Study questions on a minibinder against a bacterial lectin

The target is a lectin from bacteria, and the binder is a 93-residue minibinder.

Target sequence: MNNVSSWSGKVYTDNPLGTSTEIEVQAGQYLTVLAKGWAKYGKEEYAIISPQGRIPRYSTDLRLSKSSLLVVINDIFQPVEGYLYKWLVPVSGVVKIVFSDNPDMYTDNTGFFDVEIYIED

Starting binder sequence: NDPGFDVDEVQDKIFRLTREFLHNSDKESDKRRLKELKELRARIARRIDEIENSPEIDDYLMELDLLEVLYRLASDVIEDLEKTLKRIEAEEQ

Here is the predicted structure of the unmutated complex.
């Protein structure tokens, strides 16, 4: 593998501003994202957030089903869904990773994901 | 709760194999990784089946949710490995 650069860090589920990697990508490069770990959206044992988003116990609350990890580059928002493999980057900019949730849902979130990013030509 | 099954360990194994695939991809190594991932996914599936057929399923609903997440992740990596192996084998023709 011929990586151009890489980054690893924690992305917290209670932070709507996300984590800047400070790595600039160029349009046309390929981005891979691995997200590991489990987080919480409440104190109950069942209230788990996975890298694919919240795991609702009873699926009648549609707000709980909309959370996800995103790659953000300028105005582009790309879902990771736990694993993003060699995504063709459409715009140049600094890579930020955000756990996106409904604005009123961050207050009960705790924990983080360990995120690894790899950029290739 | 199966004392021989650890969802954190399984997640770690899937990501270790994914990093290896990303960093060093060749025919023999990717065949080995595919076999290991398929065995791991089968182990996940057996645990899911065990829970779904248990009269005590309500005690394991959290584990079941985590296992389904891991099954999907393993399946996504397996798909990418299979595509890569097909490409390599086509290039050898």
């Amino acid at each position: 593998m011929n990586n151009v650069s890489s980054w690893s860090g924690k992305v917290y589920t209670d932070n709507p501003l996300g984590t800047s990697t400070e790595i600039e990508v160029q349009a046309g490069q390929y981005l891979t994202v691995l997200a590991k770990g489990w987080a919480k959206y409440g104190k109950e044992e069942y209230a788990i957030i996975s890298p694919q988003g919240r795991i609702p116990r009873y699926s009648t609350d549609l707000r709980l089903s909309k959370s996800s990890l995103l790659v953000v580059i300028n105005d582009i928002f790309q879902p990771v869904e736990g694993y993003l493999y060699k995504w063709l980057v459409p715009v140049s900019g600094v890579v930020k990773i955000v756990f996106s949730d409904n604005p009123d849902m961050y207050t009960d979130n705790t924990g983080f994901f360990d995120v690894e990013i790899y950029i290739e030509d | 709760n199966d004392p021989g099954f650890d969802v954190d360990e399984v997640q770690d194994k899937i990501f270790r194999l994914t990093r290896e695939f990303l960093h060093n991809s060749d025919k023999e190594s990717d065949k080995r990784r595919l076999k290991e991932l398929k065995e791991l996914r089968a182990r996940i599936a057996r645990r899911i089946d065990e829970i779904e057929n248990s009269p005590e399923i309500d005690d394991y609903l959290m584990e079941l949710d985590l296992l389904e997440v891991l099954y999907r992740l393993a399946s996504d990596v397996i798909e990418d490995l299979e595509k890569t192996l097909k490409r390599i084998e086509a290039e050898e023709q």

Every structure and every outcome below is computed, a model's judgment of the interface and not a laboratory measurement.

The working design is at first the starting sequence. The first design carries H23Y + L70N. On helix 1, the binder's H23 shares a backbone-backbone H-bond with the target's M1 and packs against M1 and Y118. On helix 3, L70 packs against the target's W38. Say whether H23Y + L70N hurts or helps the binder's binding to the target.

Prediction: Neither; the working design stays as it is. Y23 still packs against Y118 but loses M1, and N70 has only a loose contact with W38. The backbone of the binder's V69 gains an H-bond to the target's Q52. One aromatic side chain replacing another beside Y118 may help explain the small effect.

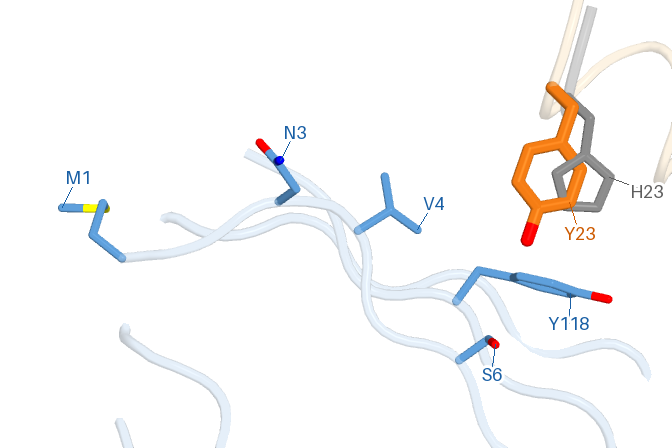
Close-up of H23Y, with the old side chain in gray, the new one in orange and target residues M1, N3, V4, S6 and Y118 in blue. Here and below, any dashes link polar atoms that lie close in one sampled model; the text follows the consensus of the predictions, so the two can differ.

The next design pairs H23Y + L67A. H23 has the contacts just described, while L67, on helix 3, has no steady contact with the target. Would this pair likely compromise the hold of the binder on the target?

Prediction: Unlikely; the hold probably stays the same, and the working design is unchanged. Y23 again keeps Y118 and loses M1, and the neighboring L22 also stops packing against M1. A67 touches the target no more than L67 did, so trimming it probably costs little at the interface.

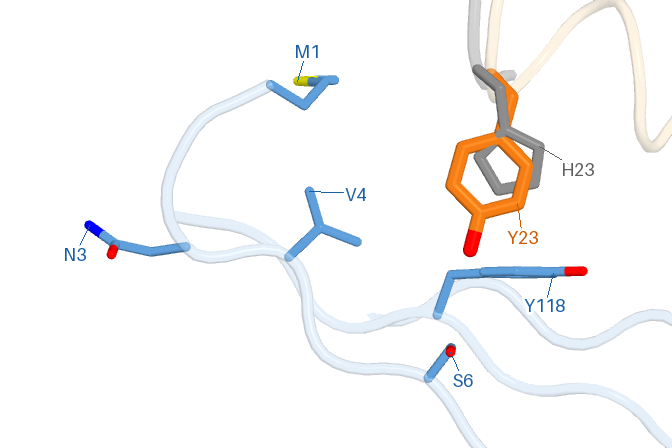
Close-up of H23Y with target residues M1, N3, V4, S6 and Y118.

Now consider Q11A + L22A, both on helix 1. Q11 packs against the target's K36 and W38, and its side chain H-bonds to the backbone of G37. L22 packs against M1, T32 and Y118. If this pair were adopted, would it be worth keeping for binding purposes?

Prediction: No, binding declines sharply with it, and the working design stands. A11 has no steady contact, and A22 only grazes T32, Y85 and E120. D8 loses its H-bond to W38, and H23 loses its contacts with M1. Alanine is probably too small to replace the nonpolar contact L22 made, though the pair doesn't show which mutation costs more.

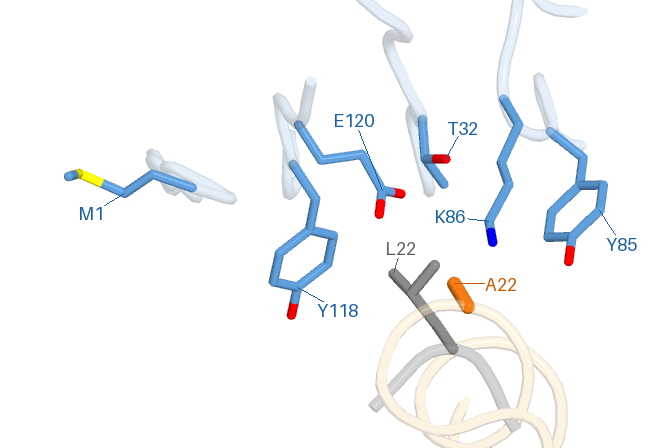
Close-up of L22A with target residues M1, T32, Y85, K86, Y118 and E120.

A different change at the same position comes in L22I + D65S. L22 packs against M1, T32 and Y118. D65, on helix 3, packs against the target's I55 and forms a salt bridge with R57. Following L22I + D65S, how does the binder compare with the working design in its binding to the target?

Prediction: It binds better, and both mutations are carried forward. I22 packs against T32, L34 and Y118. S65 keeps I55 but gives up the salt bridge; V69's backbone gains an H-bond to Q52, and H23 loses its backbone H-bond with M1. Isoleucine probably suits this nonpolar contact as leucine did, but the contacts don't fully explain the gain.

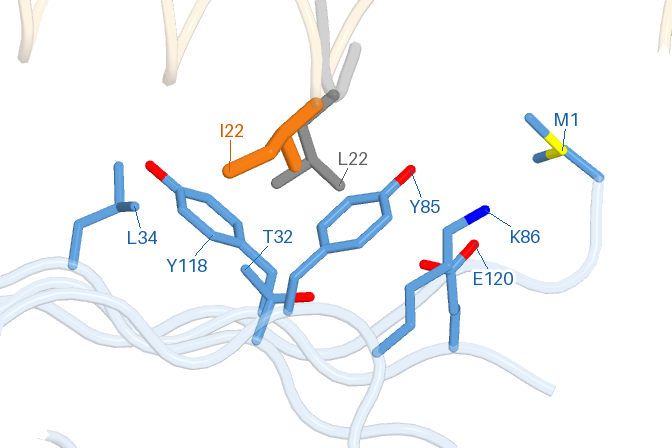
Close-up of L22I with target residues M1, T32, L34, Y85, K86, Y118 and E120.

The next design is L64E + E68Q, on helix 3. Both old residues have only a slight contact with the target's T60. Say whether L64E + E68Q hurts or helps the binder's binding to the target.

Prediction: Neither, so the working design is kept. E64 and Q68 remain just as loosely placed near T60. Elsewhere M62 gains packing against Y46, while I22 loses Y118, S65 loses I55 and V69 loses its H-bond to Q52. The mutated positions probably matter little because they make so little contact to begin with.

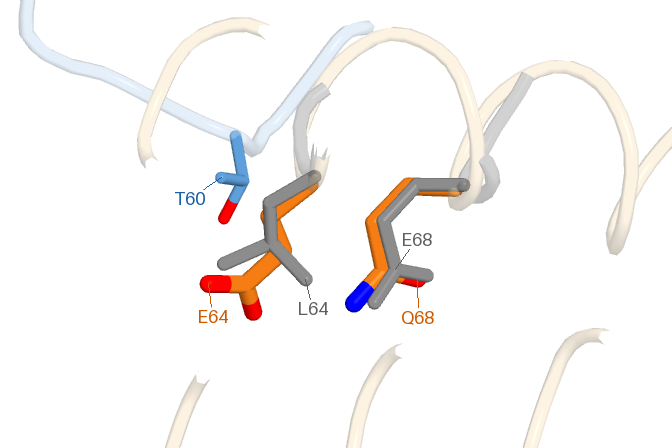
Close-up of L64E and E68Q with target residue T60.

Next comes D12S + H23Y, on helix 1. D12 forms a salt bridge with the target's K36, and H23 now packs against Y118 alone. Would D12S + H23Y likely compromise the hold of the binder on the target?

Prediction: Unlikely; the hold would probably tighten, and both mutations are carried forward. The binder settles into a shifted placement. Y23 packs against V4 and Y118 and H-bonds to S6, T18 reaches Y85, and R19 gains packing and an H-bond with Y118. S12 only brushes K36, D8 loses its H-bond to W38, and Q11 loses W38 and G37. Tyrosine probably suits this spot by being both aromatic and polar, though the gain belongs to the pair.

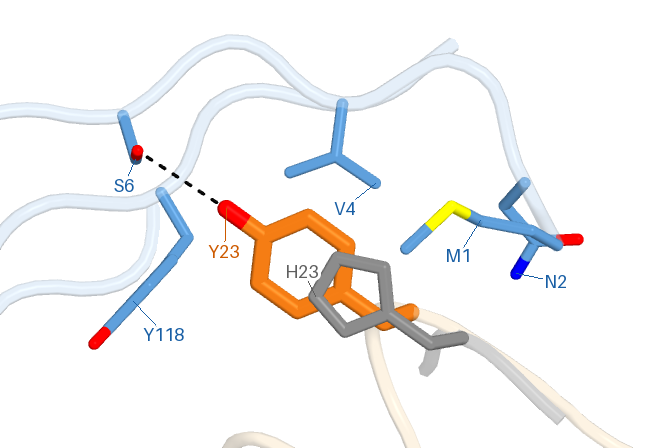
Close-up of H23Y with target residues M1, N2, V4, S6 and Y118, the old binder laid onto the new pose.

From this placement, take F15Y + L73W. F15, on helix 1, packs against the target's L34, A35 and K36. L73, on helix 3, packs against L34, Y83 and Y85, and its backbone H-bonds to Y83. If F15Y + L73W were adopted, would it be worth keeping for binding purposes?

Prediction: No, binding declines with it, and the working design stays. Y15 keeps its packing and adds an H-bond to E116, but W73 packs against Q52 and G82 instead. The placement shifts again: D8 and Q11 regain contacts with W38 and G37, while T18 loses Y85 and R19 loses Y118. Tryptophan is probably too bulky for leucine's place, though the two mutations aren't separated.

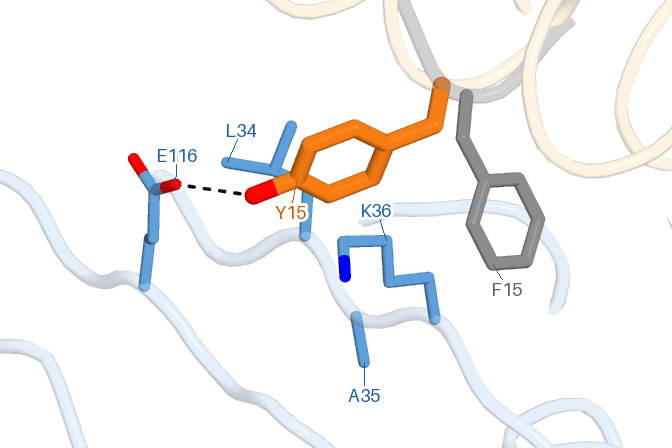
Close-up of F15Y with target residues L34, A35, K36 and E116, the old binder laid onto the new pose.

Now try Y23F + L73T. Y23 packs against V4 and Y118 and H-bonds to S6; L73 has the contacts with L34, Y83 and Y85 given above. Following Y23F + L73T, how does the binder compare with the working design in its binding to the target?

Prediction: It binds far worse, and the working design is kept. F23 keeps only Y118, and T73 replaces its old contacts with an H-bond to Q52. The placement shifts, costing T18 its packing on Y85 and R19 its packing on Y118. Phenylalanine lacks the hydroxyl that could H-bond to S6, and threonine is smaller and more polar than leucine; either loss could contribute.

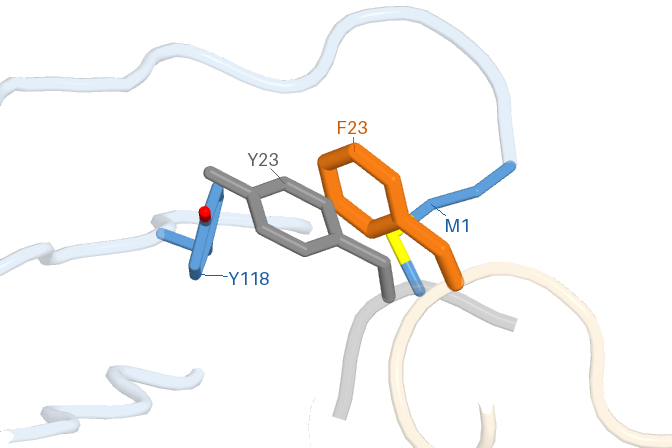
Close-up of Y23F with target residues M1 and Y118, the old binder laid onto the new pose.

The next design is D76E + D80G, on helix 3. D76 H-bonds to Y83 and packs against Y83 and Y85. D80 H-bonds to Y85, packs against it and forms a salt bridge with K86. Say whether D76E + D80G hurts or helps the binder's binding to the target.

Prediction: Hurts, and badly; the working design stands. E76 is left with faint contacts to G82 and Y83, and G80 with a faint one to Y83. The placement shifts, and T18 and R19 lose Y85 and Y118 respectively. Glycine has no charged side chain to pair with K86, a likely part of the loss.

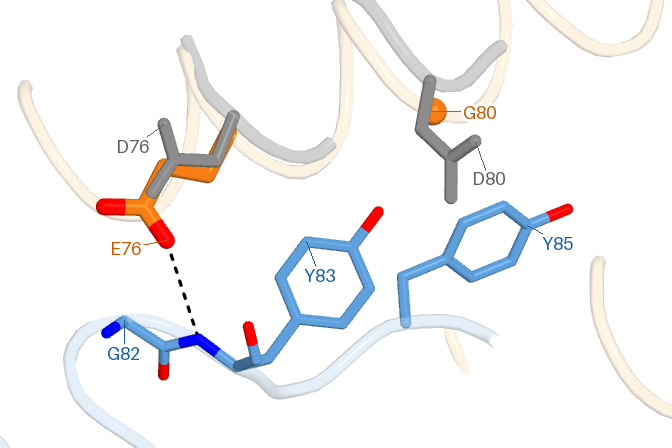
Close-up of D76E and D80G with target residues G82, Y83 and Y85, the old binder laid onto the new pose.

Turn to M62P + E68K, also on helix 3. M62 packs against the target's W38, I48 and I55, while E68 has no steady contact. Would M62P + E68K likely compromise the hold of the binder on the target?

Prediction: Unlikely; the hold would probably tighten, and both mutations are carried forward. P62 keeps all three of M62's contacts, and K68 still has none. Nearby, I57 and L61 gain packing against S59, while R19 loses its H-bond to Y118. Proline is nonpolar, so it probably suits this patch, but the contacts don't show which mutation brings the gain.

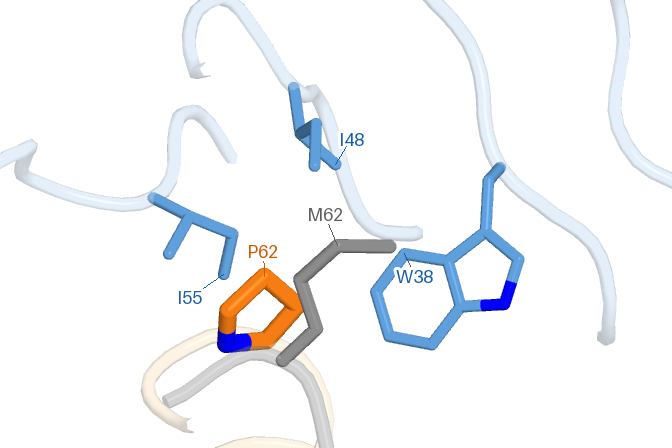
Close-up of M62P with target residues W38, I48 and I55.

Next is R19H + L73E. R19, on helix 1, forms a salt bridge with E116 and packs against Y118. L73 packs against L34, Y83 and Y85, with its backbone H-bonded to Y83. If R19H + L73E were adopted, would it be worth keeping for binding purposes?

Prediction: No, binding declines sharply with it, and the working design is unchanged. The model can't place this binder reliably, so its new contacts can't be read. A charged glutamate is probably a poor substitute for leucine in a largely nonpolar contact, but R19H may share the blame.

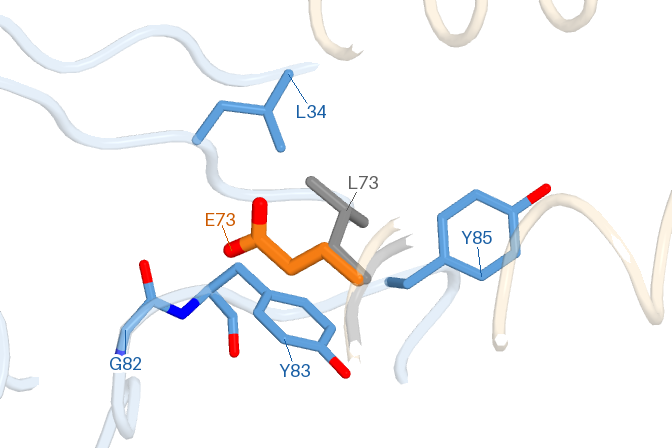
Close-up of L73E with target residues L34, G82, Y83 and Y85, the variant laid onto the earlier design's pose.

A gentler change at the same arginine appears in R19K + P62K. R19 pairs with E116 and packs against Y118; P62 packs against W38, I48 and I55. Following R19K + P62K, how does the binder compare with the working design in its binding to the target?

Prediction: It binds comparably, so the working design stays. K19 keeps both the salt bridge and the packing, and K62 keeps W38 and I48 but loses I55. Lysine carries the same positive charge as arginine, which probably explains why E116 remains satisfied.

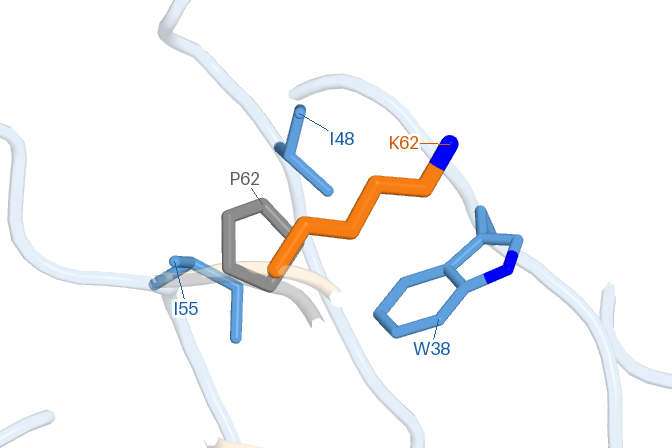
Close-up of P62K with target residues W38, I48 and I55.

Consider Y23K + N24D. Y23 shares a backbone-backbone H-bond with N2, packs against V4 and Y118, and H-bonds to S6. N24, in the loop after helix 1, lightly touches M1 and N2. Say whether Y23K + N24D hurts or helps the binder's binding to the target.

Prediction: Hurts; the working design is kept. K23 retains only Y118, and D24 has no steady contact. The placement shifts, T18 and R19 lose their packing on Y85 and Y118, and I22's backbone loses its H-bond to N2. Lysine lacks tyrosine's aromatic ring, a plausible part of the decline.

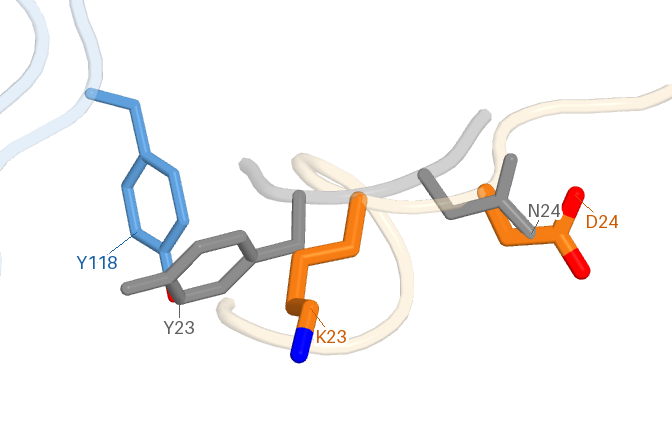
Close-up of Y23K and N24D with target residue Y118, the old binder laid onto the new pose.

Now take V69L + D80L, on helix 3. V69 packs against G82 and Y83. D80 H-bonds to Y85, packs against it and pairs with K86. Would V69L + D80L likely compromise the hold of the binder on the target?

Prediction: Yes, severely, and the working design stands. No reliable placement emerges, so the new contacts can't be read. Leucine has no charge to offer K86, which probably hurts, but the part played by V69L remains unknown.

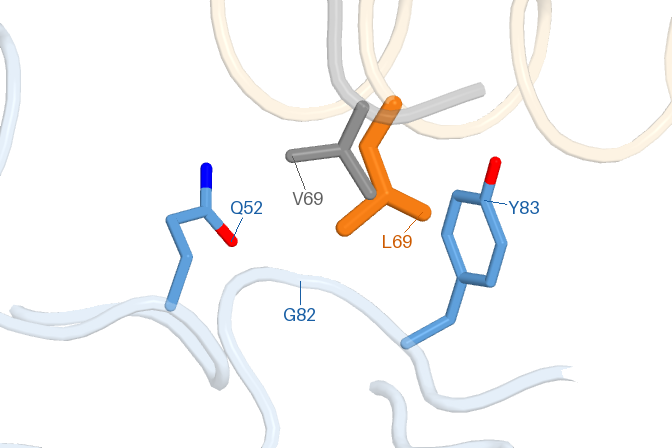
Close-up of V69L with target residues Q52, G82 and Y83.

The next design is I57R + R72L, on helix 3. I57 packs against S59. R72's side chain H-bonds to the backbone of E81, its backbone H-bonds to Y83, and it also packs against Y83. If I57R + R72L were adopted, would it be worth keeping for binding purposes?

Prediction: Not especially; binding barely changes, and the working design stays. R57 has only a weak contact with S59, though neighboring D58 now packs there. L72 loses E81 but keeps both contacts with Y83, which may be why the swap costs little.

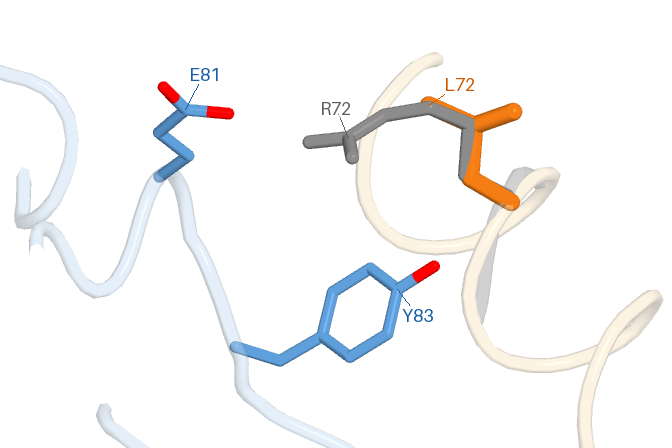
Close-up of R72L with target residues E81 and Y83.

Finally, consider T18V + D76E. T18, on helix 1, packs against Y85. D76, on helix 3, H-bonds to Y83 and packs against Y83 and Y85. Following T18V + D76E, how does the binder compare with the working design in its binding to the target?

Prediction: It binds comparably, and the working design is unchanged. V18 keeps Y85 and adds L34, while L73 loses L34. E76 keeps its H-bond and packing with Y83 but loses Y85. Glutamate has the same charge as aspartate, which probably helps it stand in here.

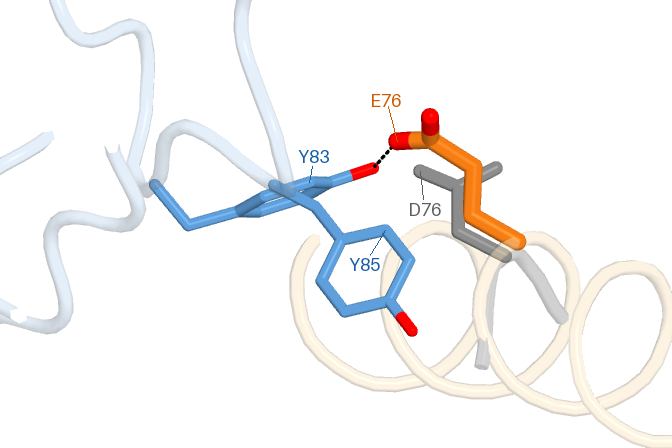
Close-up of D76E with target residues Y83 and Y85.

The best design overall is therefore the one carrying L22I, D65S, D12S, H23Y, M62P and E68K. It is predicted to bind far better than the starting design.

Final binder sequence: NDPGFDVDEVQSKIFRLTREFIYNSDKESDKRRLKELKELRARIARRIDEIENSPEIDDYLPELSLLKVLYRLASDVIEDLEKTLKRIEAEEQ

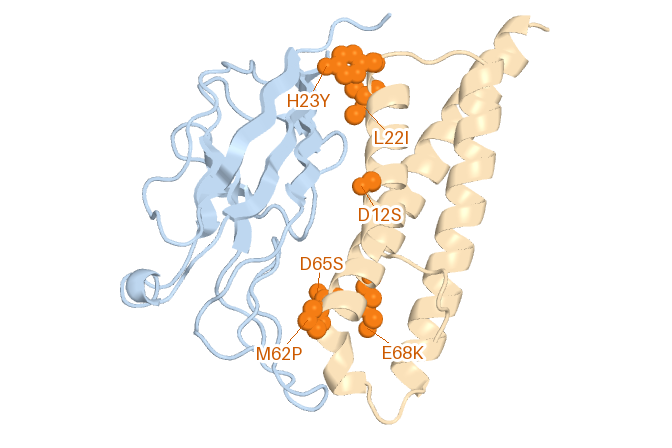
The whole final complex, with the target in pale blue, the binder in pale orange and the side chains that differ from the start as orange spheres.

What does this target want from a binder? The predictions favor two helices that share the work. On helix 1, position 22 favors a bulky aliphatic residue against T32 and Y118, not alanine. Position 23 favors tyrosine, near V4, S6 and Y118; phenylalanine and lysine both accompany losses, though always with a second mutation. Position 19 favors a positive charge facing E116, from arginine or lysine. F15 supplies nonpolar packing on L34 and A35, but its own importance is untested.

On helix 3, position 73 favors leucine beside L34, Y83 and Y85: tryptophan, threonine and glutamate each appear in a weaker design, never alone. Position 80 favors aspartate, near Y85 and K86; avoid glycine or leucine there, with the same caution about paired mutations. Position 76 accepts aspartate or glutamate when D80 stays. Position 62 tolerates proline or lysine near W38 and I48. The salt bridges of D12 and D65 look dispensable within the pairs tried, so a charge contact isn't automatically worth keeping. Positions 64 and 68, with little contact, offer freedom to vary.